Mutating a minibinder against a Trm112 family protein

The target is a Trm112 family protein from Gemmatimonadota.

Target sequence: MHVELLDTLRCPAPHEGSWLVATASRTEGRYLIEGTLGCPVCGAEYAIRDGAAWFGERDAAQGIAGAIKSEDEVTRLAALLGFDERGGLFLLEGTVAAMGEALADVSPARFILHAPPDQTPGHAIIRGAGDLVPLAEGILRGAAISRASGPLAAAAVRALALKGRLVAPADTPVPEGITILARDERNWVGERDAVVSQPVGLTRRR

Starting binder sequence: QDRPIFIILRARDKEEAREIEDEIEEAYERAKDDDDDDELSPELLFKIVLPIVSRFQKEDEKDDGGGGPSYTVIIRFFV

Modelled complex:
């Protein structure tokens, strides 16, 4: 994993989000290949294995890597996510993460891959997190999930910036804080609302 | 293998980053003296590092510095 992914990672355990300390026993330039992530709040330890951050023992069931070859599918997802020249940070979960390389070819966007198919190339890979999104709140411009999971969708929303887009399967429960922008038989696309944010003490900011 | 081990963590500001680094280095040197001949493992480093980082995070919450950390601290150890 690229060392900069640490800026975005947060402990997924049931406490207020905490930065993770990394120790890397094997690196290649700025990439952490083998090591450990540790939470200073709860003491949980997570593996860095073969350049991926592992938050559990296994991913949810997944398809075969490299199965997505259609230029039309890549173009469709880019449009749903609202790519533009500014780029930004995006989460791709499950089988849609297989399009990450092709999407990077047509956008300055950067991608975090959540439970990608085996052998999916990437510098920012999270595995074993299930329905958790172990990322800082508000850092994503967009997210696309392949599983129709209400908990996963809700977790993705917490990581979305204001006006960030969530692309999900059409039968996915729509989480709080999302206004639907478009829907068809395959997907809905929603946008994170400004007015749904929880009132919190400002002493936690910045 | 004679490869460096990196510890990567975040701090509130540059002054805290220096304090954390100093405490980790001191604690590491004490642990090395007490259990010398023990190889420098990631597990040993976490036993040293996590309590220190946890304490600074708790102090930050009390001091109303809770805007979150903004400095990356990279500490290199050779084993």
């Amino acid at each position: 994993m690229h060392v900069e992914l640490l800026d975005t990672l947060r402990c997924p355990a049931p406490h207020e989000g905490s930065w993770l300390v990394a120790t890397a026993s094997r690196t290649e330039g700025r990439y952490l290949i083998e090591g450990t992530l540790g939470c200073p709040v709860c003491g949980a330890e997570y593996a860095i294995r073969d350049g991926a951050a592992w938050f559990g023992e296994r991913d949810a069931a997944q398809g075969i890597a490299g199965a997505i070859k259609s230029e039309d599918e890549v173009t469709r997802l880019a449009a749903l996510l609202g790519f533009d020249e500014r780029g930004g940070l995006f989460l791709l979960e499950g089988t849609v993460a297989a399009m990450g390389e092709a999407l990077a070819d047509v956008s300055p966007a950067r991608f975090i891959l959540h439970a990608p198919p085996d052998q999916t190339p990437g510098h920012a890979i999270i595995r074993g997190a299930g329905d958790l999104v172990p990322l800082a709140e508000g850092i994503l411009r967009g997210a696309a999930i392949s599983r129709a999971s209400g908990p996963l969708a809700a977790a993705a929303v917490r990581a979305l910036a204001l006006k960030g887009r969530l692309v999900a399967p059409a039968d996915t429960p729509v989480p709080e804080g999302i206004t639907i922008l478009a829907r068809d038989e395959r997907n809905w696309v929603g946008e994170r609302d400004a007015v749904v944010s929880q009132p919190v003490g400002l002493t936690r900011r910045r | 293998q004679d490869r460096p081990i990196f510890i990567i963590l975040r701090a509130r500001d540059k002054e805290e980053a220096r304090e954390i680094e100093d405490e980790i280095e001191e604690a590491y040197e004490r642990a090395k003296d007490d259990d010398d001949d023990d190889e420098l493992s990631p597990e040993l480093l976490f036993k040293i590092v996590l309590p220190i980082v946890s304490r600074f995070q708790k102090e930050d919450e009390k001091d109303d510095g809770g805007g979150g950390p903004s400095y990356t601290v990279i500490i290199r150890f050779f084993v």

All structures and binding effects here are computational predictions, with no experimental measurement behind them.

The first step changes G to K at position 68 of the binder. Predicted recognition of the target is intact. Neither residue makes a steady contact from this loop, so the added positive charge has no evident partner. Elsewhere, binder F46 gains target E45 and loses A22, and binder I8 loses target V3. The template, meaning the best design so far, is replaced only by an improvement, so it remains the starting binder.

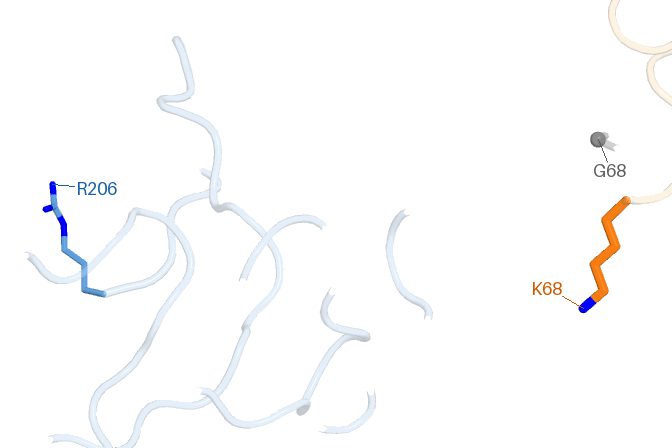
G to K at position 68 near target R206, with the old side chain in gray, the new one in orange and target residues in blue. These views use one predicted model apiece and draw its polar contacts as dashes; the text follows the consensus of the predictions, so the two can differ.

Next comes G to I at position 67. Predicted binding stays level. A hydrophobic side chain helps mainly when it can bury itself against something, and the isoleucine, like the glycine before it, finds no lasting hold on the target. The template stands.

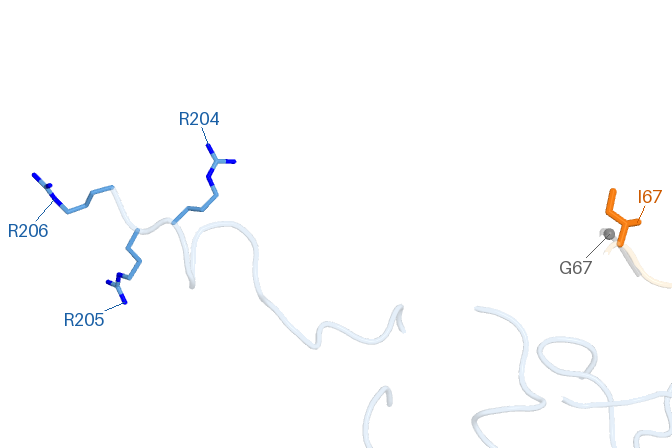
G to I at position 67, with target R204, R205 and R206.

The third step combines I to V at position 7 with R to Q at position 10, both in the binder's first strand. One would expect this variant to bind about as tightly as the template. Either residue at position 7 only grazes target V21, A22 and T23. Binder R10 lies against target D7 and W19 and forms a salt bridge with D7. Glutamine keeps both neighbors but, being uncharged, gives up the bridge, which therefore seems dispensable here. Neither mutation is kept.

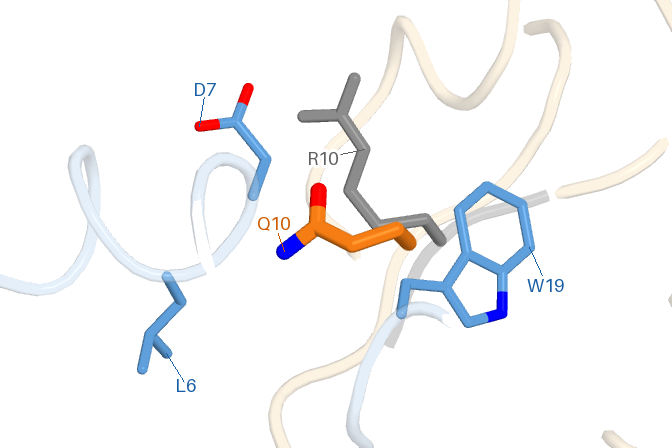
R to Q at position 10, with target L6, D7 and W19.

The fourth step makes G to S at position 66 and G to D at position 67. The modeled complex suggests that the pair does not change binding. These loop positions have no steady target contact before or after. Position 67 has now accepted both a hydrophobic and an acidic side chain, as one might expect outside the interface. The template is unchanged.

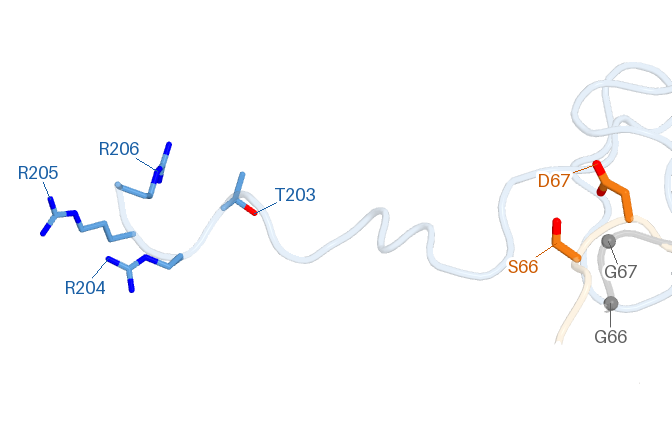
G to S at position 66 and G to D at position 67, with target T203, R204, R205 and R206.

Step five changes F to N at position 6, in the first strand. Predicted engagement of the target is comparable to the template's. Binder F6 rests its ring on target T27 and makes a backbone-to-backbone hydrogen bond with target A24. Asparagine loses the T27 contact but keeps the hydrogen bond, which needs no particular side chain. The backbone thus appears to matter more than the ring. The template retains F6.

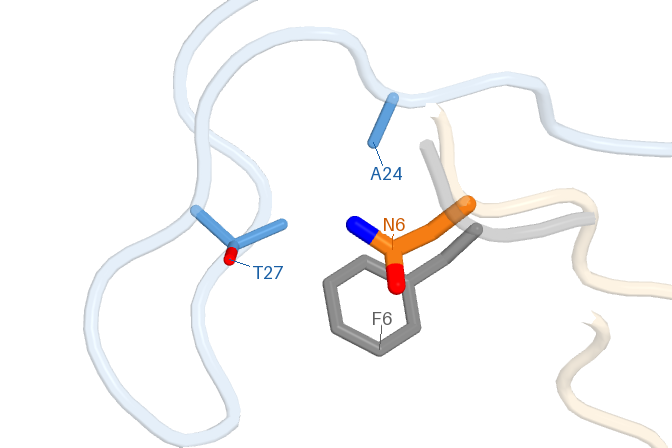
F to N at position 6, with target A24 and T27.

Step six changes L to F at position 50, in the binder's second helix. The interaction is predicted to suffer. Binder L50 nestles against target V21, G38 and P40, whereas the variant cannot be placed reliably on the target, so its contacts are unknown. Both side chains are hydrophobic, which points to shape: a broad, rigid ring may not fit where leucine does. L50 stays.

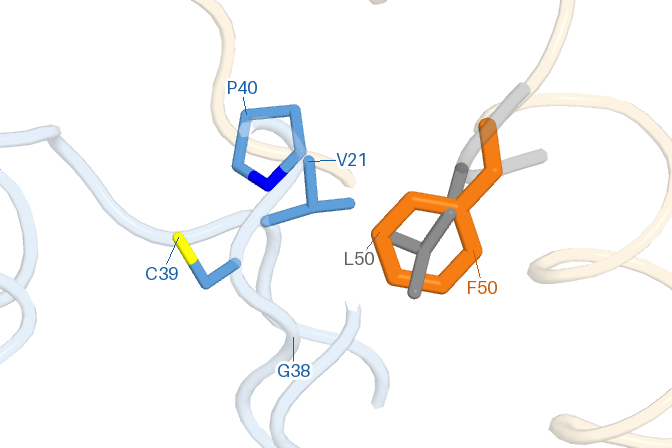
L to F at position 50, with target V21, G38, C39 and P40.

Step seven pairs V to W at position 49 with P to M at position 69. Predicted recognition is poorer. In the template, binder V49 in the second helix only brushes target V21, and binder P69 in the loop leans on target W19. The variant has no dependable bound arrangement. Tryptophan might crowd the helix, or the loop might miss its proline, but this step cannot separate the two. Both mutations are dropped.

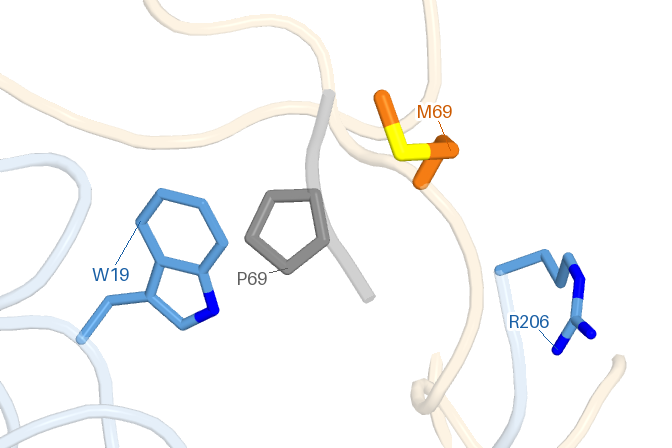
P to M at position 69, with target W19 and R206, the variant being laid onto the template's pose.

Step eight makes I to V at position 5 and V to R at position 49. Predicted binding drops, and the variant's position on the target is again uncertain. The original residues make only light contact, binder I5 with target T23 and A24, and binder V49 with target V21. Two weaker variants now share a much larger residue at position 49, hinting at limited room there, although neither tests it alone. The template is retained.

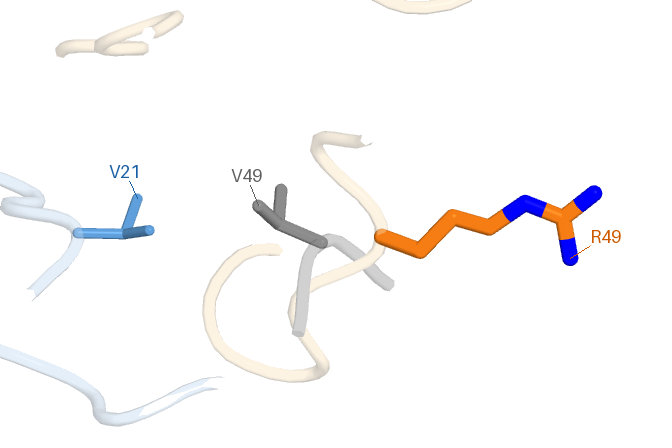
V to R at position 49, with target V21.

Step nine changes Q to H at position 57, in the second helix. The variant is expected to bind about as tightly as the template. Binder Q57 lies against target P40, while histidine gives up that contact and just reaches target W19. Binder I8 also loses target V3. The contact between position 57 and P40 seems to contribute little, but with nothing gained, the glutamine stays.

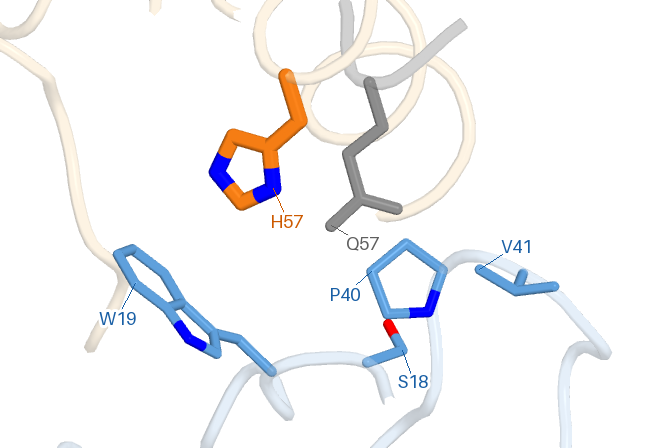
Q to H at position 57, with target S18, W19, P40 and V41.

Step ten combines I to A at position 8 with V to I at position 53. The modeling suggests that the pair loosens binding, and it yields no trustworthy placement. Binder I8 fills a hydrophobic patch formed by target V3, L6, A22 and L32, while its backbone hydrogen-bonds to A22. Alanine would leave much of that patch uncovered. That is a plausible cause, but binder V53 sits against target V21 and P40, where a larger isoleucine could also be awkward. Neither mutation is carried forward.

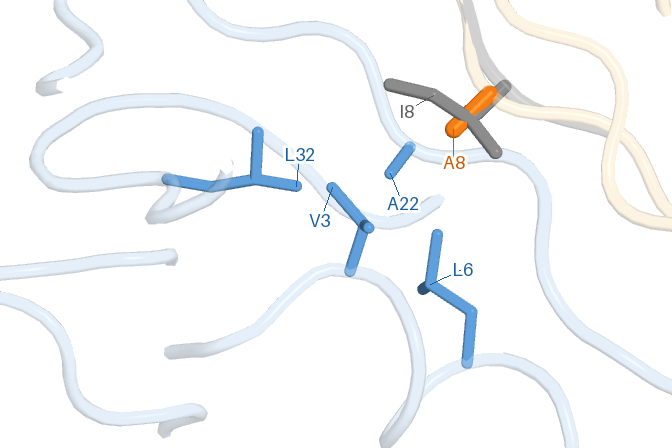
I to A at position 8, with target V3, L6, A22 and L32.

Step eleven changes P to Y at position 69. The predicted effect on engagement is negligible. Tyrosine takes over proline's contact with target W19, and binder V53 now meets W19 too. An aromatic ring is a reasonable neighbor for tryptophan, yet it brings no evident advantage here, and the template keeps P69.

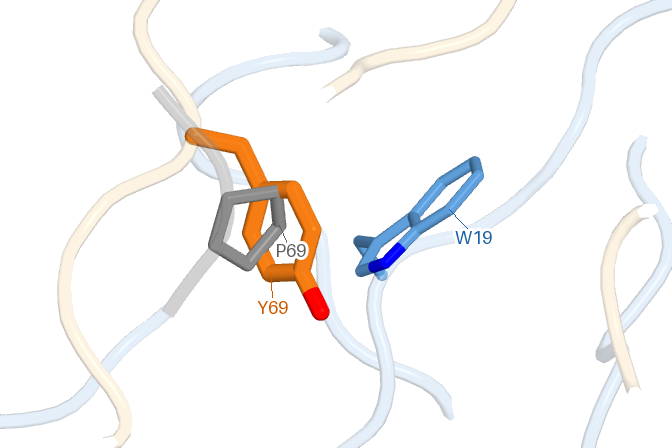
P to Y at position 69, with target W19.

Step twelve changes P to V at the same position. The predicted interaction is essentially unaffected. Valine has no steady contact with target W19, and binder I8 loses target V3. Neither the proline nor its W19 contact appears necessary, which shifts suspicion for step seven toward the tryptophan at position 49, though methionine at 69 remains untested alone. The template stands.

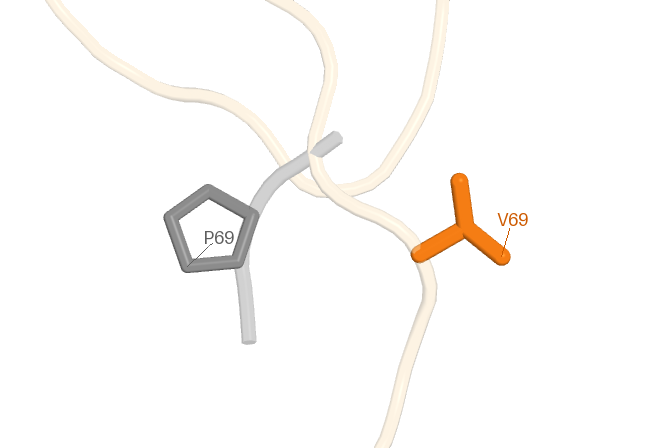
P to V at position 69, with the old binder laid onto the new pose and no target residue close enough to draw.

Step thirteen changes Y to R at position 71, in the binder's second strand. Predicted recognition is better. Neither residue holds a steady contact with the target, and the differences lie elsewhere: binder Q57 gains a hydrogen bond to target W19, binder V53 settles against W19, and binder F46 gains target E45 while losing A22. The V53 and F46 shifts have appeared before without benefit, so the contacts do not clearly explain the gain, which may be indirect. This variant becomes the template.

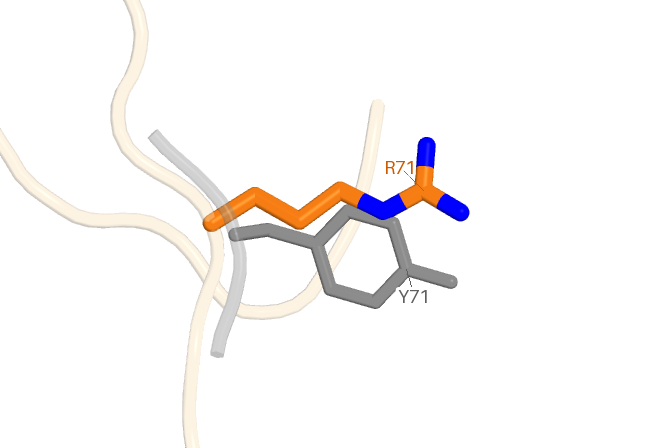
Y to R at position 71, with no target residue close enough to draw.

Step fourteen adds F to M at position 46 and T to K at position 72. Predicted binding rises sharply. In the second helix, binder F46 covers target T23, T36, L37, G38 and E45. Methionine keeps all of these and also reaches V21 and A22, perhaps because a flexible chain follows the surface of these strands better than a flat ring.

In the second strand, binder T72 hydrogen-bonds to target D7, and lysine replaces this with a salt bridge, matching the aspartate's negative charge. Binder I5 also settles against target T23 and S25, and binder P42 gains a backbone hydrogen bond to T23. Either mutation, or both, could account for the improvement. Both join R71 in the new template.

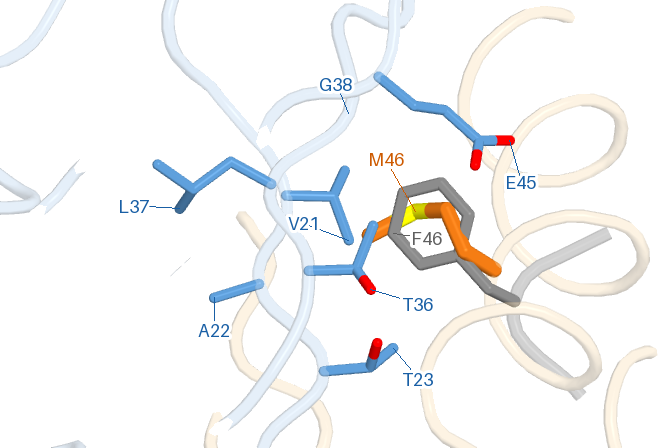
F to M at position 46, with target V21, A22, T23, T36, L37, G38 and E45.

Step fifteen makes F to L at position 6 and S to G at position 54. One would expect binding about as tight as the template's. Leucine preserves the backbone bond to target A24 and the contact with T27. Binder S54, in the second helix, touches target P40 and hydrogen-bonds to its backbone, whereas glycine only skims that residue. Binder Q57 also loses its hydrogen bond to target W19. These polar contacts seem expendable in this setting. Neither mutation is adopted.

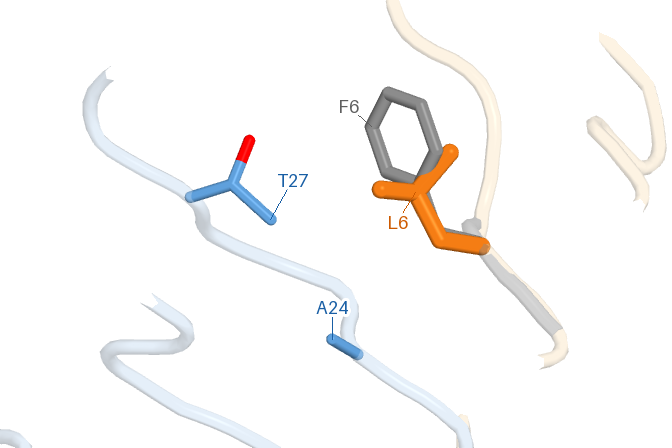
F to L at position 6, with target A24 and T27.

Step sixteen pairs F to Y at position 6 with V to E at position 53. The modeling suggests that binding loosens greatly, and no reliable complex emerges. In the template, binder F6 meets target A24 and T27, and binder V53 lies against target W19 and V21. Burying a charged glutamate against those nonpolar side chains would be costly. Since position 6 has tolerated asparagine and leucine, glutamate is the likelier cause, though tyrosine is not cleared. Both mutations are discarded.

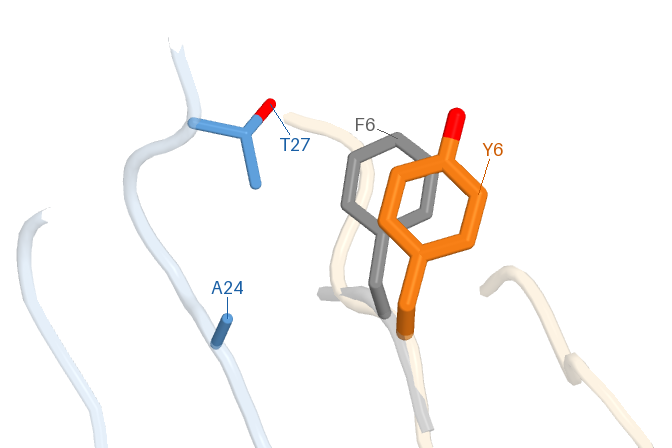
F to Y at position 6, with target A24 and T27, the variant being laid onto the template's pose.

The best design overall comes from step fourteen and carries F to M at position 46, Y to R at position 71 and T to K at position 72. It is predicted to bind far better than the starting binder, and its interface is modeled with confidence.

Final binder sequence: QDRPIFIILRARDKEEAREIEDEIEEAYERAKDDDDDDELSPELLMKIVLPIVSRFQKEDEKDDGGGGPSRKVIIRFFV

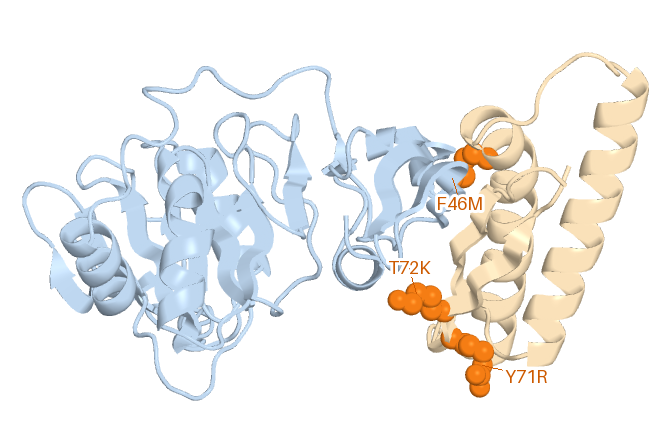
The whole final complex, with the target in pale blue, the binder in pale orange and the side chains that differ from the start as orange spheres.

The predictions favor a binder that pairs a strand with this target and lays a helix alongside. In the strand, binder positions 6 and 8 supply backbone hydrogen bonds to target A24 and A22. The side chain at 6 can vary, while 8 appears to need hydrophobic bulk against target L6 and L32. Binder I5 and L9 extend the contact to target T23 and S25, and to W19 and V21, respectively.

In the helix, the predictions favor well-fitting nonpolar side chains: methionine at 46 across the target strands bearing T23 and L37, leucine at 50 against target V21, G38 and P40, and valine at 53 against target W19 and V21. The favored design also offers positive charge to target D7, from K72 and the apparently replaceable R10, although the benefit of K72 cannot be separated from that of M46. Arginine at 71 is favored without steady contact, while the substitutions tried in loop positions 66 to 69 offer no gain.

The clearest thing to avoid is phenylalanine at 50. Large residues at 49, alanine at 8 and a negative charge at 53 also look unfavorable, with the caution that each appears only alongside another mutation.